# Antibody replacements against a CopY family transcriptional regulator

The surface this antibody covers is a largely hydrophobic patch of helices and loops, bordered by charged side chains. It belongs to a CopY family transcriptional regulator from Maricaulaceae. All structures and changes in binding described here are computed, not measured.

Target sequence: MTTEPNPSELEVLKALWSSQRLSAREIHDRIGEAQDWSYSTTRTVIQRMVDKGLVHKDSVHGLAVFAAADRKVDLISRLVRSFTARVLEADPSALPASAFAGSRLLDEAERAELDALLKAGAGGSSDNDNEEEAGQ

Starting antibody Fv: VH: QVQLVQSGAEVKKPGSSVKVSCKASGGSFGLYPFSWVRQAPGQGLEWMGGIYEIFELENYAQKFQGRVTITADESTSTAYMELSSLRSEDTAVYYCARENEEENSSFNLGVWGQGTMVTVSS VL: QSVLTQPPSVSGAPGQRVTISCTGGNSKNEKGSSIHWYQQLPGAAPKLLIYGNNKRSSGVPDRFSGSQSGTSASLAITGLQADDEADYYCQSFDISRLIVFFGGGTQLTVL

Modelled complex:
Amino acid sequence: MTTEPNPSELEVLKALWSSQRLSAREIHDRIGEAQDWSYSTTRTVIQRMVDKGLVHKDSVHGLAVFAAADRKVDLISRLVRSFTARVLEADPSALPASAFAGSRLLDEAERAELDALLKAGAGGSSDNDNEEEAGQ
Amino acid sequence: QVQLVQSGAEVKKPGSSVKVSCKASGGSFGLYPFSWVRQAPGQGLEWMGGIYEIFELENYAQKFQGRVTITADESTSTAYMELSSLRSEDTAVYYCARENEEENSSFNLGVWGQGTMVTVSS
Amino acid sequence: QSVLTQPPSVSGAPGQRVTISCTGGNSKNEKGSSIHWYQQLPGAAPKLLIYGNNKRSSGVPDRFSGSQSGTSASLAITGLQADDEADYYCQSFDISRLIVFFGGGTQLTVL
């Protein structure tokens, strides 16, 4: 149902969350060597992510640039909900954000926001993600 | 449907390290956590740790903290467990295991590798 | 540390009913977690029997059943057969820390 990134696509999103908008070359320069990707592979992956709705394509002075479609914590919240449903077959509120304290993906402020999102979505509609940025 | 095939038996000297591989075929590799479980001769099952690749998270049992490293390589669908500073007490069968995608509930271990015997002797 | 306590051994005659208990530890983090049951035949890897307290894994006969009440769980085997002679483990999961723990195991002997 909900489109989820695989681990390689998540590396692309991490670059985009840290820099708002990047060209395909800039993304490749940041992650291509670590992923062992050619530039052609990087472009193919980015285009697939655009087609999946994970990344938005735009143009700045004729140059294609890309941005993550979701805020980091919003996407991670979807991953946690999917994980909880898929692996635990349980309500997302049963999995506290503190369980991710050892994760290299989230800092302390992001874990606090994640916790709020998971609690707000338990048993009902999601509340706000359109407030202020996370801050940390 | 998911099948797990582990690397072959190993004989190691005390003080050395061992790295056991677990190759998955079928299923969704990066979306399900992998666990490593060992069993010394005549003893019960001990969970050593697990990896939650999508969350960049590894958790280890306290007993193995500092000696065990669990990693995964999505490109080859292979999980690894490395145990360092081996002692004779580490002689055991080492299993990888994960949840069956069809019977997923509360982190059960529905799929197991065949086991890798690691013998630590001088 | 979380502890699941099982009797070291149980026995029964063919055709009889046996139960294996699994009593939870004293950690609040394990409260309410589901219990899973595994059969390990001699020389083999463990095999999932019961997951989510009472659901049978594919191919497991209905004479195997699981139940849970509070911090205690039980595996029941009716119509005991010689091929049921094995080691049985319960397992739970600490959802707050994403860690797994097993009971000490129970050796079932069929007399």
């Amino acid at each position: 149902m909900t489109t989820e990134p695989n681990p390689s696509e998540l590396e692309v999103l991490k670059a985009l969350w840290s820099s708002q908008r990047l060209s395909a070359r800039e993304i490749h320069d940041r992650i291509g060597e670590a992923q062992d990707w050619s530039y052609s592979t990087t472009r193919t992956v980015i285009q697939r992510m655009v087609d999946k709705g994970l990344v938005h394509k735009d143009s700045v002075h004729g140059l294609a640039v890309f941005a993550a479609a979701d805020r980091k914590v919003d996407l991670i919240s979807r991953l946690v909900r999917s994980f909880t449903a898929r692996v635990l077959e349980a309500d997302p509120s049963a999995l506290p954000a503190s369980a991710f304290a050892g994760s290299r993906l989230l800092d302390e402020a992001e874990r606090a926001e994640l916790d709020a999102l998971l609690k707000a979505g338990a048993g009902g509609s999601s509340d706000n993600d359109n407030e202020e940025e996370a801050g940390q | 449907q998911v099948q797990l095939v582990q690397s072959g038996a190993e004989v190691k000297k005390p003080g050395s390290s061992v790295k056991v591989s677990c190759k998955a075929s079928g299923g969704s590799f990066g979306l399900y956590p992998f666990s490593w479980v060992r069993q010394a001769p005549g003893q019960g099952l001990e969970w050593m740790g697990g990896i939650y690749e999508i969350f960049e998270l590894e958790n280890y049992a306290q007993k193995f903290q500092g000696r065990v490293t669990i990693t995964a390589d999505e490109s080859t669908s292979t999980a690894y467990m490395e145990l360092s500073s081996l002692r004779s007490e580490d002689t055991a069968v080492y299993y990888c295991a994960r949840e069956n995608e069809e019977e997923n509930s509360s982190f059960n271990l529905g799929v197991w590798g065949q086991g890798t015997m690691v013998t630590v002797s001088s | 540390q979380s502890v699941l306590t099982q009797p070291p051994s149980v026995s029964g005659a063919p055709g009889q009913r046996v139960t294996i208990s699994c009593t939870g530890g004293n950690s609040k983090n394990e409260k309410g977690s589901s219990i899973h049951w595994y059969q390990q035949l001699p020389g083999a890897a463990p095999k999932l029997l019961i997951y989510g307290n009472n659901k049978r894994s594919s191919g497991v006969p209905d004479r195997f059943s699981g139940s849970q009440s509070g911090t205690s769980a039980s595996l029941a085997i009716t119509g005991l057969q010689a091929d049921d002679e094995a080691d049985y483990y319960c397992q739970s999961f600490d959802i707050s820390r994403l860690i797994v723990f097993f009971g000490g195991g129970t050796q079932l002997t069929v007399l």

Residues are numbered sequentially along each chain, not by an antibody scheme. Binder residues carry the label VH or VL, and all others belong to the target.

At the start, VH Phe55 in CDR-H2 lies against target Leu79, Val80, Phe83 and Phe100, while VH Glu56 and VH Glu58 form salt bridges with Lys14 and Arg104. CDR-H3 runs along target Arg86 to Leu88, and CDR-L3 covers Leu88, Leu95 and Ala99. Each variant is made from, and compared with, the incumbent, the best design up to that point.

## VH N104R

With VH N104R, predicted binding is essentially unchanged. The asparagine, in CDR-H3, rests against target Arg86, and arginine does the same, while VH Phe107 gains contact with Val87. Bringing two positive side chains together carries no evident net cost here, perhaps because both can turn their charged tips toward water. The starting design remains the incumbent.

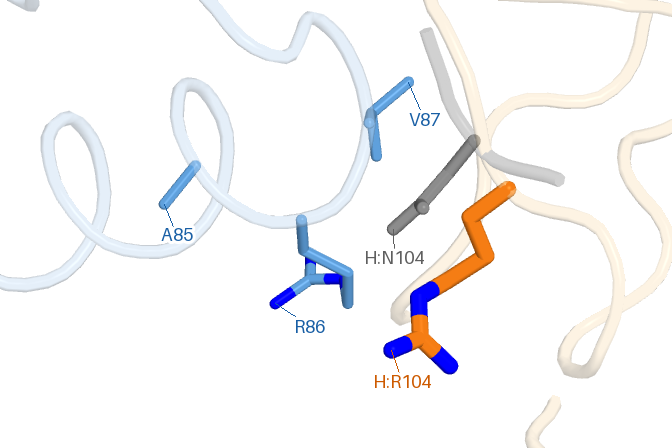
VH N104R beside target Ala85, Arg86 and Val87, with the old side chain in gray, the new one in orange and target residues in blue. Throughout, dashed lines are the polar contacts of just the one model drawn; only those that persist from model to model count as bonds in the text.

## VH P33I

VH P33I is predicted to weaken binding. Proline at this CDR-H1 position only grazes target Phe83, whereas isoleucine packs against it. Elsewhere, VH Ile54 loses contact with Pro7. A closer hydrophobic contact looks attractive, but proline also restricts the backbone, and its support of the loop may be worth more. The replacement is dropped.

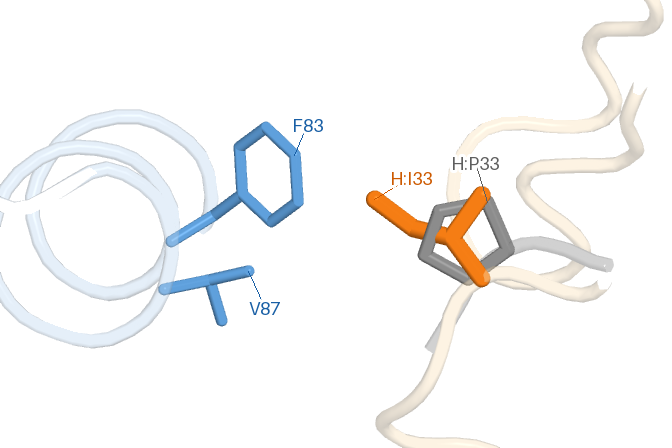
VH P33I with target Phe83 and Val87.

## VH N104S

The model finds VH N104S about as likely to bind as the incumbent. Serine gives up asparagine's packing on target Arg86 and instead hydrogen-bonds to that residue's backbone, while VL Phe93 loses touch with Leu88. The gain and losses may roughly cancel, and the incumbent stays.

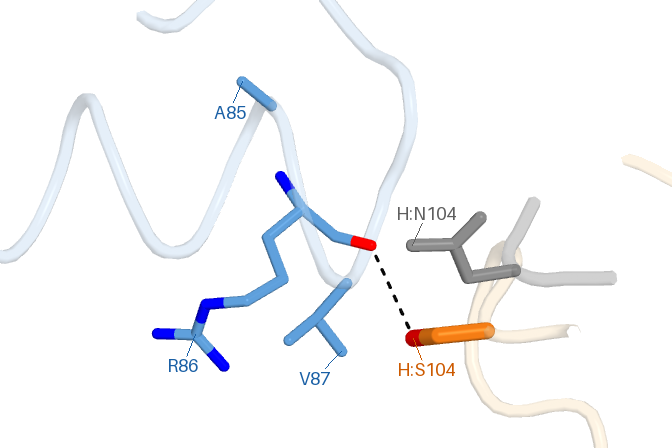
VH N104S near target Ala85, Arg86 and Val87.

## VH G30F

The variant carrying VH G30F is expected to be a stronger binder. Glycine, in CDR-H1, has no side chain and makes no lasting contact with the target. Phenylalanine reaches target Asn6 and Pro7, and VH Ile54 switches from Pro7 to Leu79.

Aromatic rings pack well against proline, so the gain plausibly comes from covering Pro7 with the new ring while the isoleucine joins the central hydrophobic patch. This variant becomes the incumbent.

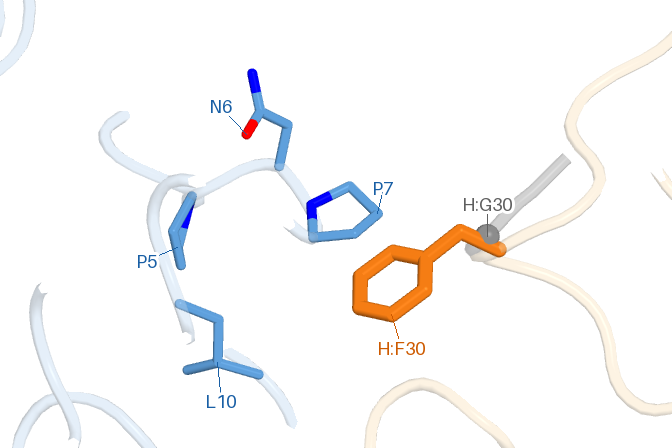
VH G30F with target Pro5, Asn6, Pro7 and Leu10.

## VH N104S on the Phe30 background

Added to the new incumbent, VH N104S makes no appreciable difference to predicted binding. In this background the asparagine both packs on target Arg86 and hydrogen-bonds to its backbone. Serine keeps only the hydrogen bond, which suggests that the packing contributes little. Asparagine stays.

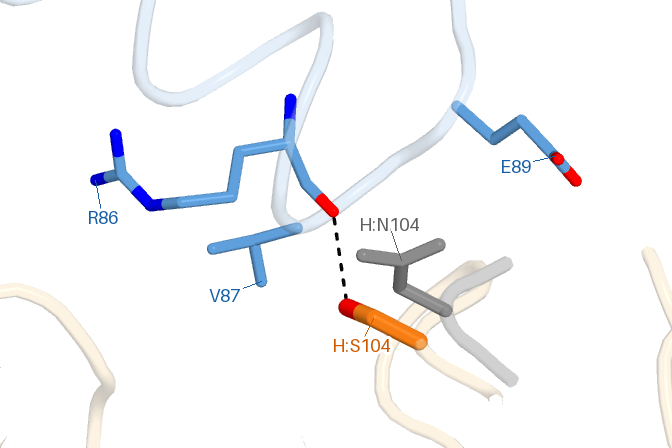
VH N104S beside target Arg86, Val87 and Glu89.

## VH S106L

VH S106L is much less likely to bind, by the model. The serine, in CDR-H3, forms a backbone-to-backbone hydrogen bond with target Leu88. Leucine loses that bond and packs on Phe83 and Val87 instead. The disturbance spreads: VH Leu31 loses its backbone hydrogen bond to Arg86, VH Phe107 loses its backbone pairing with Val87, and VH Pro33 parts from Val87.

One reading is that leucine settles into the hydrophobic patch and pulls the loop out of register, at the expense of backbone bonds that need precise geometry. It is not carried forward.

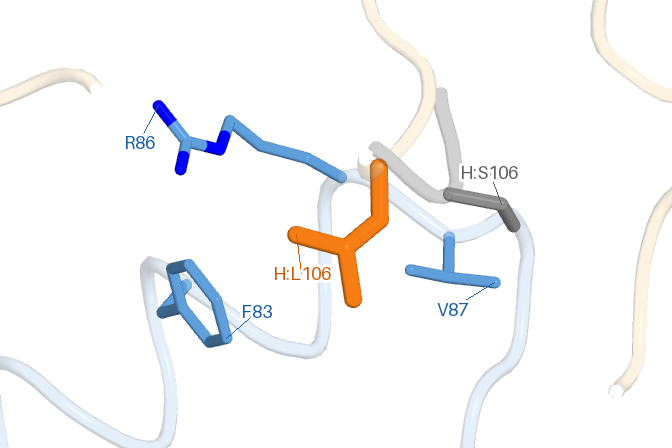
VH S106L with target Phe83, Arg86 and Val87, the old binder overlaid on the new pose.

## VL S33L

Predicted binding holds steady with VL S33L. Neither serine nor leucine at this CDR-L1 position makes a persistent contact, so the added hydrophobic surface has nothing on the target to cover. The incumbent is unchanged.

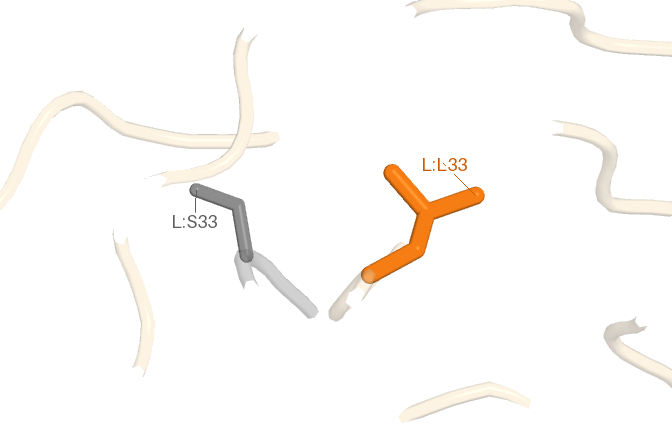
VL S33L, with no target residue close enough to be drawn.

## VH L57S + VH F107I + VL L98Y

Together, VH L57S + VH F107I + VL L98Y are predicted to weaken binding sharply. In the incumbent, VH Leu57 lies on target Gly102 and Ser103, VH Phe107 pairs with the Val87 backbone and packs on Leu88, and VL Leu98 touches Leu95 and Ala99.

The model cannot place the variant on the target with confidence, so its new contacts cannot be read. Reshaping hydrophobic contacts in three loops at once may be too disruptive, but no single replacement can be blamed. All are discarded.

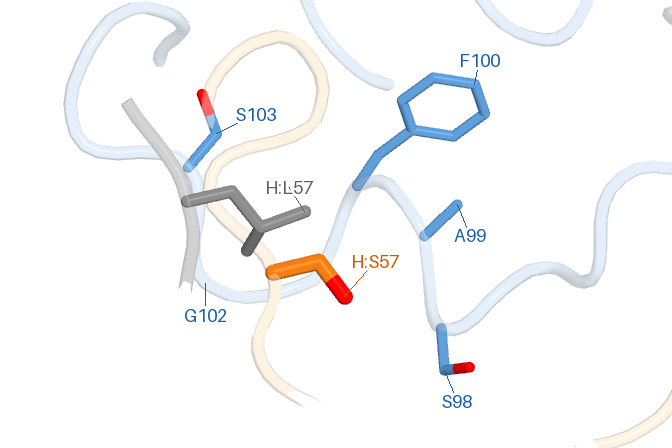
VH L57S with target Ser98, Ala99, Phe100, Gly102 and Ser103.

## VH L57A

VH L57A yields what is expected to be a weaker binder. Leucine in CDR-H2 spans target Gly102 and Ser103, but alanine reaches only Ser103, and VL Ser96 also loses contact with Pro96. Glycine leaves its backbone open to a close approach, and alanine is probably too short to take advantage of that. Leucine stays.

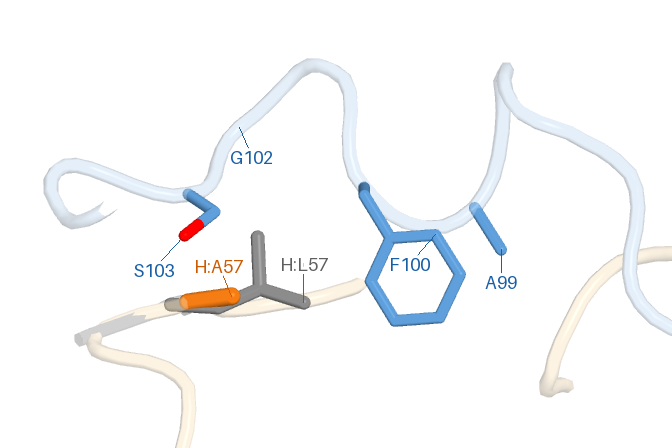
VH L57A near target Ala99, Phe100, Gly102 and Ser103.

## VH S106G

By the model, VH S106G is neither more nor less likely to bind. Glycine preserves serine's backbone hydrogen bond with target Leu88, and neighboring VH Ser105 gains contact with Glu89. Removing the side chain costs nothing apparent, which points to the backbone as the working part of this position. The incumbent stands.

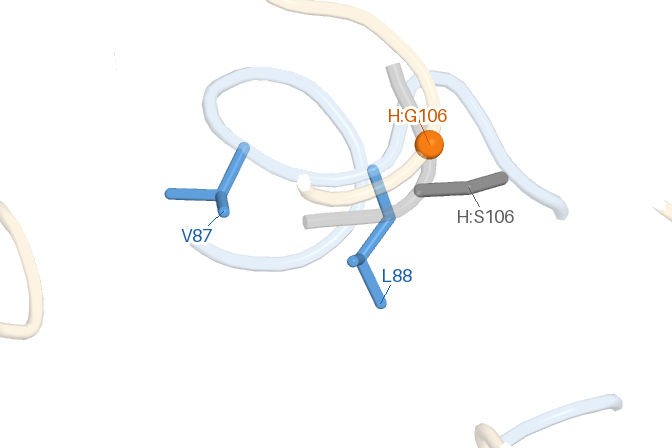
VH S106G with target Val87 and Leu88.

## VH L31T + VH F55L + VL S96N

The combination VH L31T + VH F55L + VL S96N is less likely to bind, according to the model. VH Thr31 keeps the backbone hydrogen bond to target Arg86 but lacks leucine's packing there. VH Leu55 retains Leu79, Val80, Phe83 and the bond to Ser103, yet no longer reaches Phe100. VL Asn96 touches Pro96 just as serine does.

Nearby, VH Glu56 stops packing on Arg104, while VH Glu53 gains Pro7 and VH Ile54 gains Asn6 and Pro7. Thinner coverage of Phe100 and Arg86 could explain the result, though the effects cannot be separated. None of these replacements is kept.

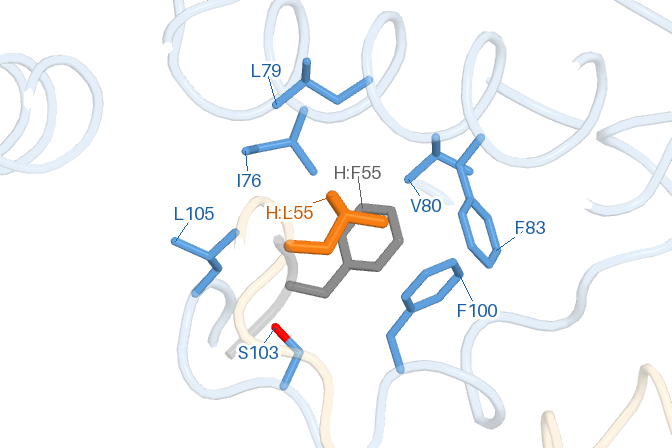
VH F55L among target Ile76, Leu79, Val80, Phe83, Phe100, Ser103 and Leu105.

## VH S106K

VH S106K leaves predicted binding about where it is. The backbone hydrogen bond moves from target Leu88 to Val87, and lysine packs on Leu88. Since this long side chain is tolerated, size alone cannot explain the leucine result. Serine, glycine and lysine all maintain a backbone pairing with the target, which seems to be what matters. Serine remains.

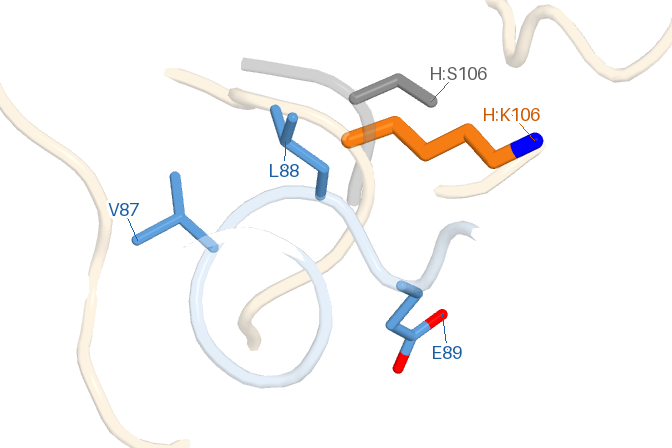
VH S106K beside target Val87, Leu88 and Glu89.

## VH F30V + VH N104M + VL L98V

A far weaker binder is expected from VH F30V + VH N104M + VL L98V. VH Val30 still touches target Pro7 but loses Asn6. VH Met104 packs on Arg86 without asparagine's hydrogen bond, and VL Val98 keeps Ala99 but loses Leu95. In addition, VH Leu31 loses its backbone bond to Arg86, and VH Tyr32 its packing there.

The valines are probably too short to replace the contacts they inherit, and the hold on Arg86 loosens as well. Each replacement's share is unknown, and the set is dropped.

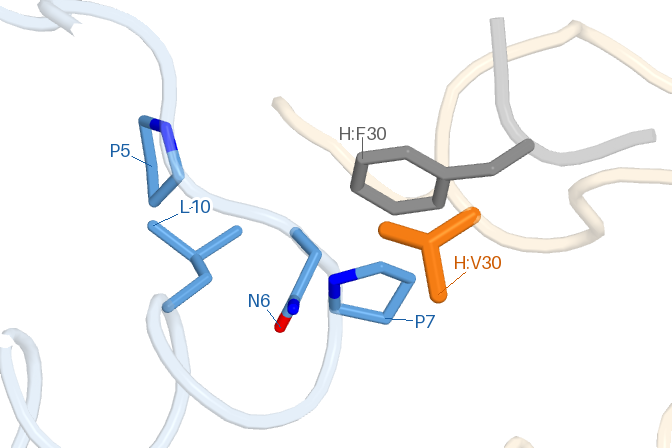
VH F30V with target Pro5, Asn6, Pro7 and Leu10.

## VH F30R + VH N104S + VL S34G

For VH F30R + VH N104S + VL S34G, the model predicts binding on a par with the incumbent's. VH Arg30 covers target Asn6 and Pro7 as phenylalanine does, and adds a hydrogen bond to the Pro5 backbone. VH Ser104 loses asparagine's bond and only brushes Arg86 and Glu89. VL position 34 has no stable contact with either side chain.

This hints that reach matters more than aromaticity at VH position 30, although the other replacements could mask a difference. The incumbent is retained.

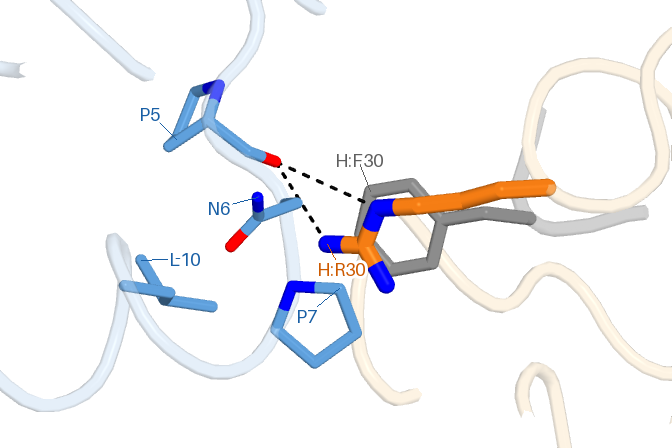
VH F30R with target Pro5, Asn6, Pro7 and Leu10.

## VH L57M + VH N104S + VL K55R

VH L57M + VH N104S + VL K55R is predicted to strengthen binding. VH Met57 keeps leucine's contacts with target Gly102 and Ser103 and extends to Phe100. VH Ser104 trades its predecessor's hold on Arg86 for glancing contacts with Arg86, Val87 and Glu89. VL Arg55, in CDR-L2, preserves lysine's salt bridge to Glu89. Elsewhere, VL Leu98 gains Phe100 and VH Ser105 gains Glu89, while VH Phe107 loses its backbone pairing with Val87.

Flexible methionine suits an aromatic neighbor, so fuller burial of Phe100 is a plausible explanation. VH N104S alone is neutral, but neither of the other replacements is tested alone, so the credit stays with the set. It becomes the incumbent.

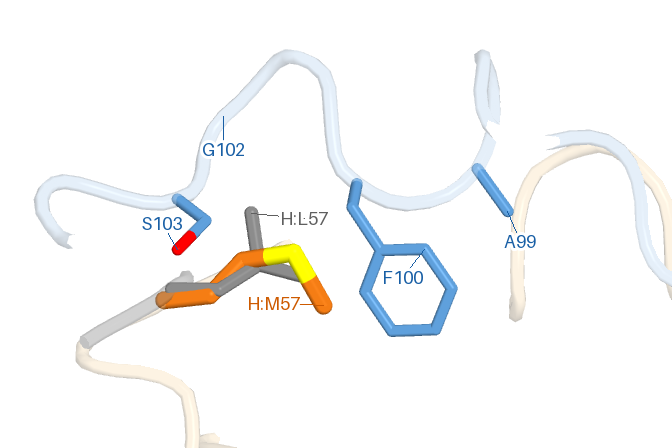
VH L57M with target Ala99, Phe100, Gly102 and Ser103.

## The resulting design

The best design overall carries VH G30F + VH L57M + VH N104S + VL K55R. It is expected to be a much stronger binder than the start, and its interface is modelled with confidence.

Final sequence: VH: QVQLVQSGAEVKKPGSSVKVSCKASGGSFFLYPFSWVRQAPGQGLEWMGGIYEIFEMENYAQKFQGRVTITADESTSTAYMELSSLRSEDTAVYYCARENEEESSSFNLGVWGQGTMVTVSS VL: QSVLTQPPSVSGAPGQRVTISCTGGNSKNEKGSSIHWYQQLPGAAPKLLIYGNNRRSSGVPDRFSGSQSGTSASLAITGLQADDEADYYCQSFDISRLIVFFGGGTQLTVL

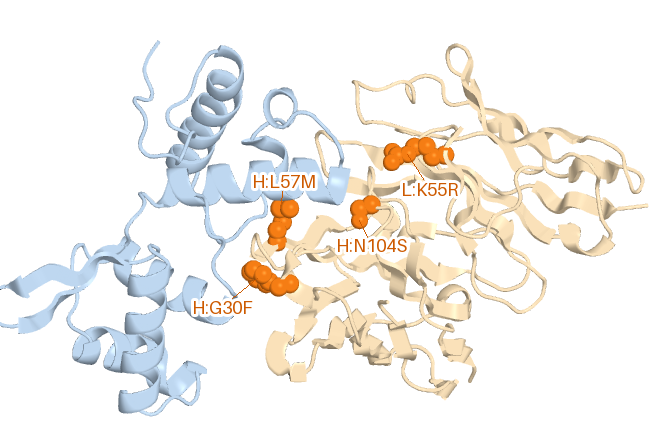
The whole final complex, with the target in pale blue, the binder in pale orange and the side chains that differ from the start as orange spheres.

## What this target wants from a binder

The predictions favor thorough hydrophobic coverage of target Leu79, Val80, Phe83 and Phe100. That means an aromatic ring at VH 55, a long nonpolar side chain at VH 57, and leucine at VL 98 to reach Leu95, Ala99 and Phe100. At the edge, Pro7 is best met by a large side chain at VH 30, with phenylalanine the best supported.

Along target Arg86 to Leu88, the model favors intact backbone hydrogen bonds from VH 31 and VH 106, with proline kept at VH 33 and VH Phe107 on Leu88. VH 104 accepts asparagine, serine or arginine. Complementary charges persist around the rim, with VH Glu56 and VH Glu58 facing Lys14 and Arg104 and a basic VL 55 facing Glu89, though their importance is not tested separately.

The predictions argue against shortening VH 57, against trimming several hydrophobic contacts at once, and against adding nonpolar bulk where it displaces backbone bonds or a proline that may shape a loop.